# A nanobody interface on a Paracoccus anti-sigma factor

The target was an anti-sigma regulatory factor (a Ser/Thr protein kinase) from Paracoccus. Its binding site was mostly helical, mixing acidic side chains with hydrophobic patches, and included a loop bearing an arginine.

Target sequence: MSLQQDMRPDLAEVDRIVPAMLATLSDALSEDRLSTVEICLAEALTNAVNHARASQTQSAIHITAQILADSVRIEIIDAGRQSPSDLYTDVTDLGDIDPMDENGRGIPLISQLADEVQFTPAEGRNRLCLSFNRGNGA

The binder was a 118-residue nanobody, starting from this sequence: EVQLLESGGGEVQPGGSLRLSCAASGFTLSEYDLHWYRQAPGKQREWVSTISKWGSTTYAESVKGRFTISRDNAKNTLYLQMSSLRAEDTAVYYCARFDEEEPYSDVWGQGTLVTVKP

Co-folded model of the target and the binder:
């Protein structure tokens, strides 16, 4: 099963999208995993809005969720410029400075909470993919 | 104007409990994700727990099942209930509100010390 949503690059849209996505996922994940997804999704969408602000773009942010047999996969595509606070670790084509070199936040919350994080920055099309195990005891 | 103030730290024996408070002023606490962090002597600050503005909670693996984050919107106060405390929980505990629009506008409290006697 899959769900697809688009949002304007506006922080108010995060308040609309996050609860809507969680309502759709509520049967696929435990309450603990839903809380984890909620927090990761809110942070990821906020980052996507900030990318749009950095590029002064009004292009929609595209969100998909796929419910697979053993996981939920969420993909977020934005058309903005990557910001310095994108701390998804292992940004594949950057010579990264230490992600811990920030304002005291330490390791990014998304990286601590999601089971898999893949961020692919691209010219005008950033792609973030998050995976959350379903009912996994780990 | 925006401020966070922690309280409730102190000395406790292993296995004991403490409840930390974080009073918010200058903003409505329920409109933001709120976090507890801690810093042990000689170590980097580490994330402990988060409560989202929608009320969902997450915890670092090292504290899951022992710590509970909560908030009281009427008192504009965030809490961390700590149980089954261990020596490795000794740290200064901070509450935080982050502002993703401007990283320099993150709000941290001054911290409250929790000491778990070995």
């Amino acid at each position: 099963m899959s769900l697809q949503q688009d949002m304007r690059p506006d922080l108010a849209e995060v308040d609309r999208i996050v609860p809507a996505m969680l309502a759709t996922l509520s049967d696929a994940l435990s309450e603990d995993r839903l809380s984890t997804v909620e927090i990761c999704l809110a942070e990821a969408l906020t980052n996507a809005v900030n990318h749009a602000r950095a590029s002064q773009t009004q292009s929609a942010i595209h969100i998909t969720a796929q419910i697979l047999a053993d996981s939920v996969r969420i993909e977020i595509i934005d058309a903005g410029r990557q910001s310095p606070s994108d701390l998804y670790t292992d940004v594949t084509d950057l010579g990264d400075i230490d992600p811990m070199d920030e304002n005291g936040r330490g390791i990014p919350l998304i990286s601590q909470l999601a089971d898999e994080v893949q961020f692919t920055p691209a010219e005008g099309r950033n792609r973030l993919c998050l995976s959350f195990n379903r009912g996994n005891g780990a | 104007e925006v401020q966070l103030l922690e309280s409730g730290g102190g000395e406790v024996q292993p296995g004991g409990s403490l409840r930390l408070s974080c009073a918010a002023s200058g903003f409505t606490l329920s409109e933001y994700d709120l976090h507890w962090y801690r810093q042990a002597p000689g170590k980097q600050r580490e994330w402990v727990s988060t409560i989202s503005k929608w009320g969902s909670t997450t915890y670092a693996e090292s504290v899951k099942g022992r710590f509970t984050i909560s908030r009281d919107n009427a008192k504009n106060t965030l809490y961390l209930q700590m149980s089954s405390l261990r020596a490795e929980d000794t740290a200064v505990y901070y509450c935080a509100r982050f502002d993703e629009e401007e990283p320099y506008s993150d709000v941290w409290g001054q911290g409250t010390l929790v000491t778990v006697k070995p």

All structures and outcomes here were predicted by computation, and none was measured. Numbering runs sequentially along each chain and follows no antibody scheme. Each mutant was made from, and compared with, the working design, meaning the best one so far.

## CDR2 and the helix carrying target E38

In the starting model, binder S52 and S56 in CDR2 both hydrogen-bonded to target E38, while CDR3 and framework residue Y37 gathered around target R105.

Consider S52F. Relative to the working design, its predicted affinity was sharply lowered. The swap removed the hydroxyl that had bonded to target E38, and no reliable pose emerged. A phenyl ring cannot replace that bond and was probably too bulky.

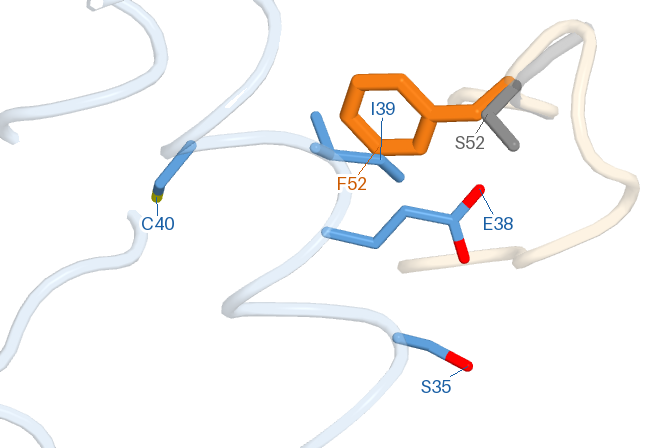
S52F laid onto the earlier pose, with the old side chain gray, the new one orange, and target S35, E38, I39 and C40 blue. Throughout, dashed lines are the polar contacts of just the one model drawn; only those that persist from model to model count as bonds in the text.

Modeling suggested that S56P/F98L greatly loosened binding. Binder S56 had touched target S35 and bonded to E38, while binder F98 had rested against target R105. The mutant could not be placed with confidence, and either swap might have been responsible.

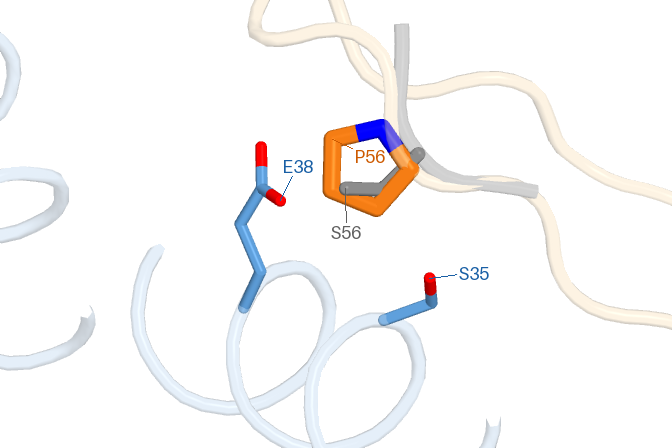
S56P laid onto the earlier pose, beside target S35 and E38.

For the S52W mutant, predicted affinity declined steeply. Serine's bond to target E38 gave way to an uncertain pose. As with phenylalanine, a large ring seemed ill suited to a spot held by a small polar group.

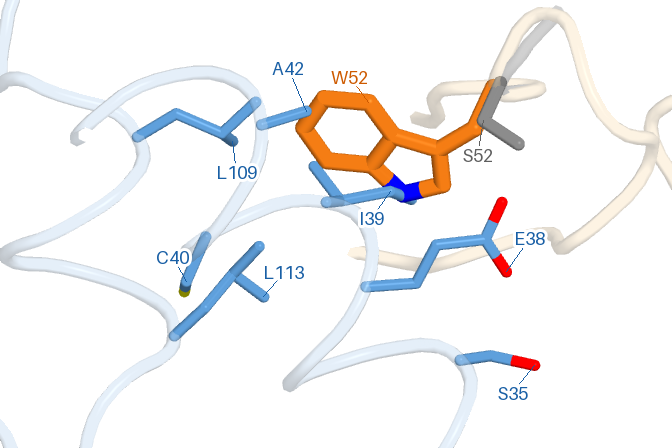
S52W laid onto the earlier pose, among target residues including E38, I39 and A42.

The computed verdict on S52K was strongly detrimental. Lysine might in principle have paired with target E38, serine's partner, yet no dependable complex formed. Complementary charge apparently could not make up for the longer side chain.

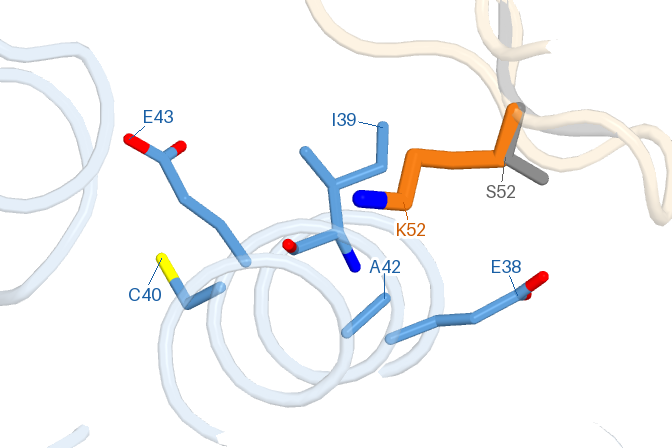
S52K laid onto the earlier pose, near target E38, I39, A42 and E43.

The S56T swap compromised predicted affinity. Threonine retained a hydroxyl like the one that had bonded to target E38, but the pose became uncertain. Its extra methyl may have fitted poorly beside target S35.

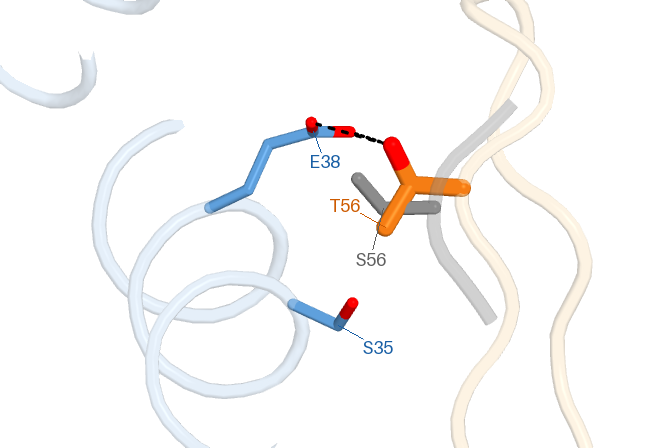
S56T beside target S35 and E38.

Consider T58Y/D99E, for which expected affinity was greatly lowered. Binder T58 had nestled against target S35, T36, I39 and L113, whereas binder D99 had only grazed target R105. Crowding by tyrosine was plausible, but with paired swaps and no trustworthy pose, the cause stayed open.

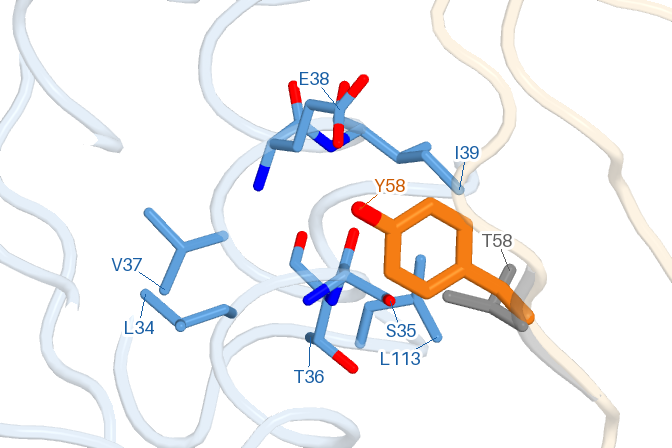
T58Y laid onto the earlier pose, among target residues including S35, T36, I39 and L113.

The model suggested that S52F/T58Y loosened binding severely. Rings replaced both the serine bonded to target E38 and the threonine lying against target I39, and no convincing pose resulted. S52F had been very damaging alone, so this said little about tyrosine.

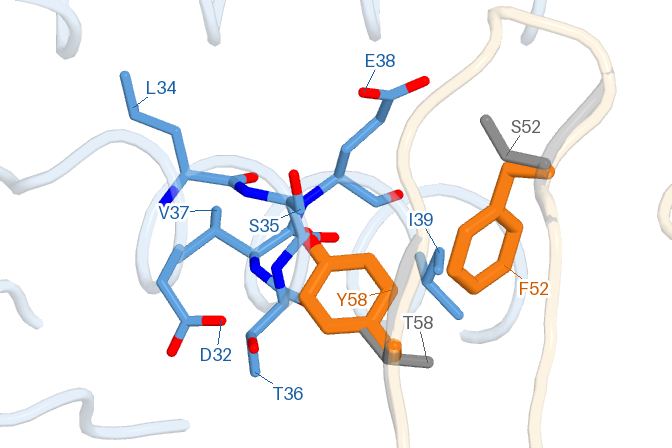
S52F/T58Y laid onto the earlier pose, near target S35, T36, E38 and I39.

For the S56M mutant, computed affinity declined. Methionine offered length and flexibility but could not donate serine's hydrogen bond to target E38. That may have mattered, although the pose was too uncertain to supply new contacts.

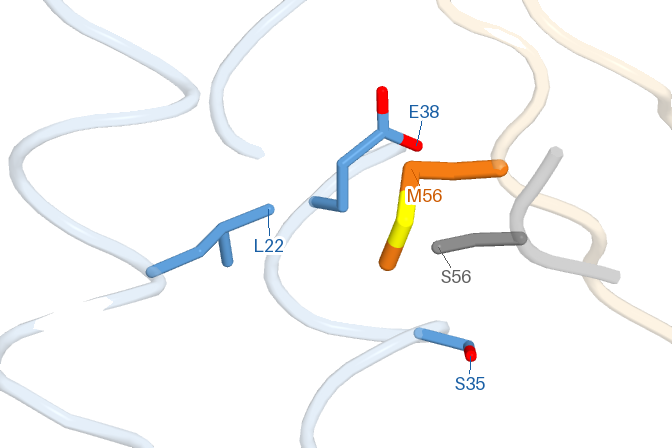
S56M with target L22, S35 and E38.

## Contacts across the CDR loops

The predicted verdict on P103Q was detrimental. Binder P103 in CDR3 had only brushed target N103, and the mutant had no well-defined pose. So faint a contact explained little; proline may instead have helped shape the loop.

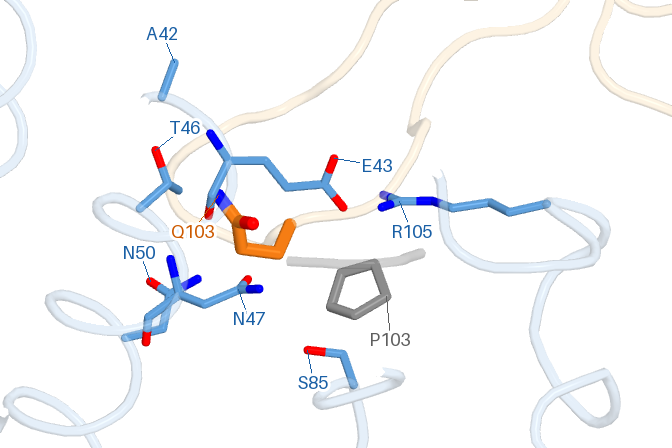
P103Q laid onto the earlier pose, near target residues including T46, N50 and R105.

The S56R swap greatly boosted predicted affinity, and this mutant became the working design. Serine had touched target S35 and bonded to E38. Arginine lay along target L22, S35 and E38 and formed salt bridges with E31 and E38. Nearby, binder T57 and T58 gained hydrogen bonds to target S35, although T58 lost its packing against target S35 and T36. Since threonine and methionine had both fared worse than serine, the benefit probably came from combining reach with positive charge.

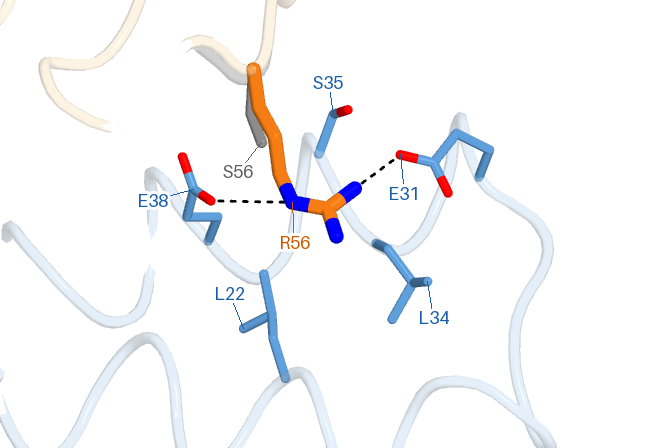
S56R with target L22, E31, L34, S35 and E38.

Consider D99Y/P103N. Against the new working design, modeled affinity was lowered. Where aspartate had skimmed target R105, tyrosine packed against it and target N50, also hydrogen-bonding to N50. The binder's new N103 found no lasting partner. The pose shifted, bringing binder D33 near the like-charged target E43 and costing binder T58 its contacts with target S35 and L113, and binder E101 its contact with target L11. These costs seemingly outweighed the local gains.

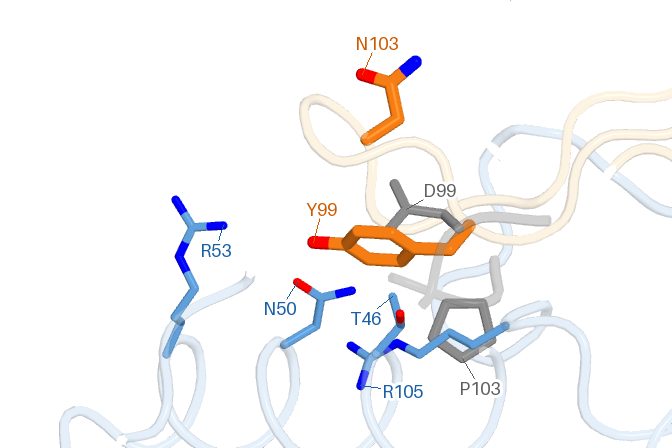
D99Y/P103N with the old binder laid onto the new pose, near target T46, N50, R53 and R105.

Modeling suggested that H35V, in CDR1, loosened binding drastically. Histidine had made only glancing contact with target L109, and the mutant could not be positioned reliably. The contacts did not explain so large a loss.

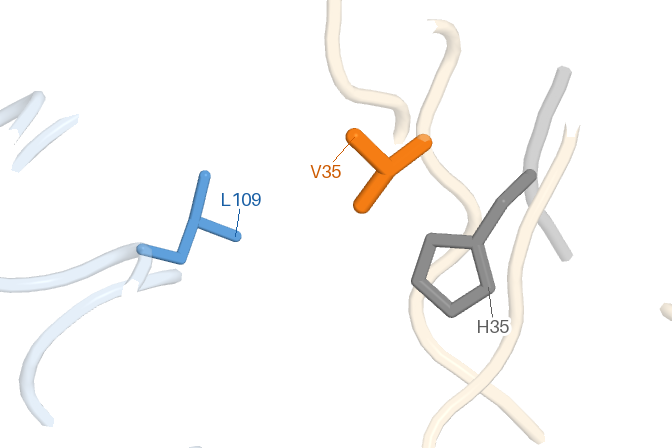
H35V beside target L109.

For the T57A/F98L mutant, predicted affinity fell a long way. Binder A57 kept the backbone hydrogen bond to target S35, and binder L98 still leaned on target R105. Elsewhere, binder R56 lost target L22, and binder T58 lost its bond to the target S35 backbone. F98L had now appeared in two poor mutants, but never alone.

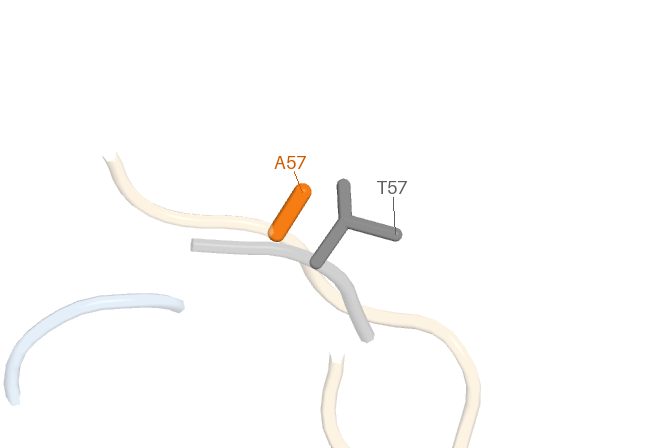
T57A, with no target residue close enough to be drawn.

## Binder position 58 and the target backbone

The computed verdict on T58N was beneficial, and the swap joined S56R in the working design. Threonine had bonded to the backbone of target S35 and touched I39 and L113. Asparagine bonded to the backbones of both S35 and T36 and rested against S35 and L113, while binder T57 lost its bond to S35. The amide may simply have fitted this stretch of helix better.

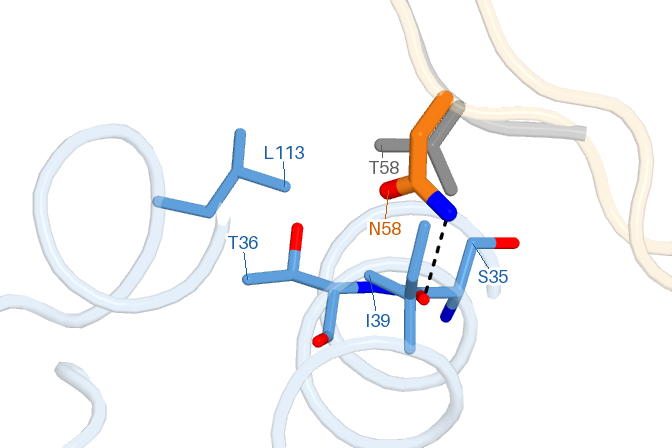
T58N with target S35, T36, I39 and L113.

The N58V swap left predicted affinity about the same, so asparagine stayed. Valine gave up the backbone bonds and packed against target S35, I39 and L113. Binder R56 gained a hydrogen bond to target S35 and binder W108 met target G104, while binder E100 lost its salt bridge to target R105. Other contacts apparently could stand in for asparagine's hydrogen bonds.

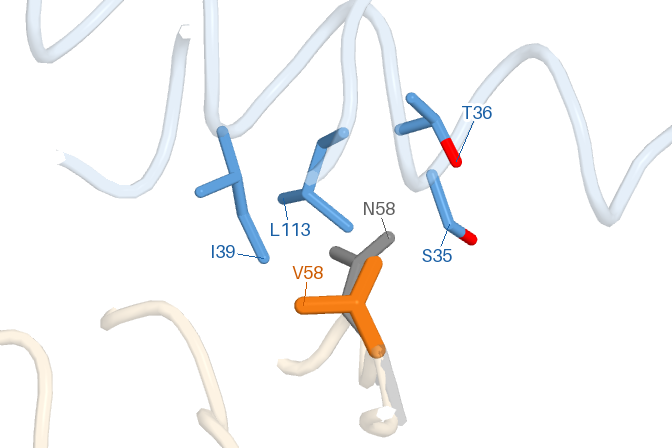
N58V with target S35, T36, I39 and L113.

## CDR2 and CDR3 against the helices

Consider S52G. Expected affinity was sharply lowered. Glycine scarcely reached target E38, so serine's hydrogen bond vanished. Binder R56 also lost target L22, and the bonds around binder T57 and N58 rearranged. Since shrinking this residue hurt, as enlarging it had, the position probably needed the hydroxyl as well as small size.

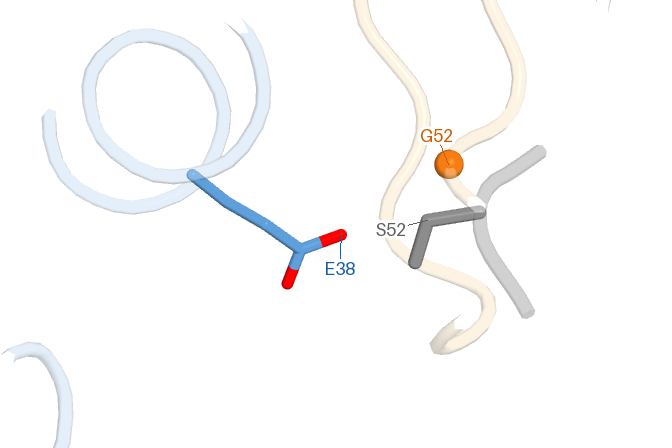
S52G beside target E38.

The modeled complex suggested that K53R/Y104T tightened binding, and both swaps entered the working design. Binder R53 kept lysine's salt bridge to target D15, while position 104 had no persistent target contact before or after. Binder D33 gained packing with target I39, binder N58 a further hydrogen bond to target T36, and binder E100 contact with target L11. E100 lost its bridge to target R105, and binder R56 lost contact with target L34. Neither swap could be credited separately.

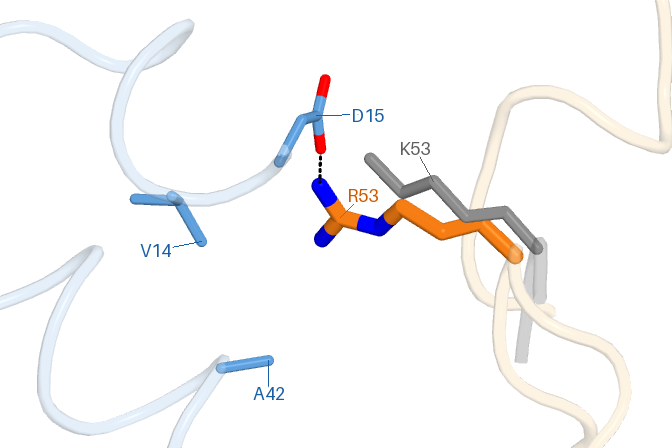
K53R with target V14, D15 and A42.

For the S52N/E101G mutant, predicted affinity declined heavily. Asparagine preserved the hydrogen bond to target E38, but glycine gave up binder E101's packing against target L11 and its salt bridge with the target's own R53. Binder D33, R56 and N58 also lost contacts with target I39, L22 and T36, respectively. The missing glutamate, the larger residue at 52, or both could have been to blame.

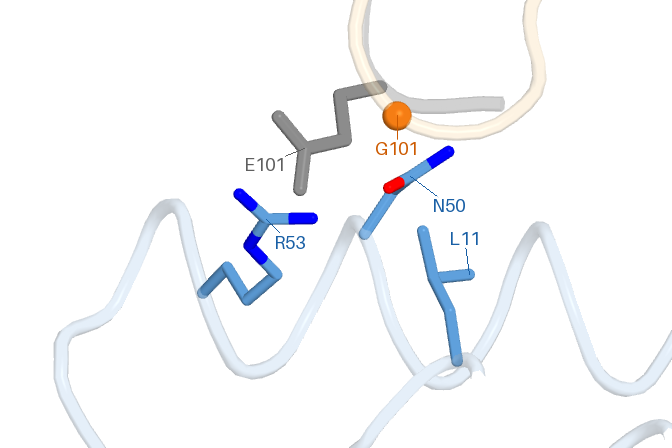
E101G with target L11, N50 and R53.

## The whole interface

The best design overall was K53R/S56R/T58N/Y104T, which had a confidently modeled interface and was predicted to bind far better than the start.

Final sequence: EVQLLESGGGEVQPGGSLRLSCAASGFTLSEYDLHWYRQAPGKQREWVSTISRWGRTNYAESVKGRFTISRDNAKNTLYLQMSSLRAEDTAVYYCARFDEEEPTSDVWGQGTLVTVKP

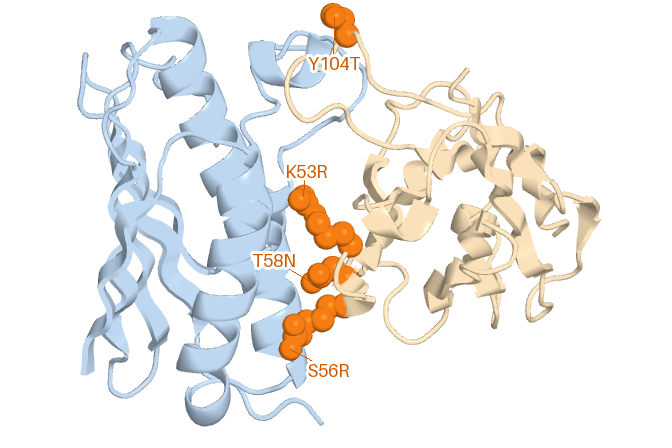
The whole final complex, with the target pale blue, the binder pale orange, and side chains that differ from the start as orange spheres.

The predictions favored a binder whose CDR2 matched the target's acidic helices: serine at 52 to bond with target E38, arginine at 56 to bridge target E31 and E38, and a positive residue at 53 facing target D15. At 58, asparagine and valine served about equally well.

Around that center, the model placed binder W54 and W47 on largely hydrophobic patches near target V18 and L109, binder Y37, F98 and D106 around target R105, and binder E101 against target L11 and R53. No single swap tested those roles.

The predictions disfavored aromatics, lysine or glycine at binder position 52, and threonine or methionine at 56. Proline at 56, tyrosine at 58, leucine at 98 and glycine at 101 were suspect, though tried only in pairs. The models also favored keeping binder H35 and P103, since even lightly touching residues could be costly to replace.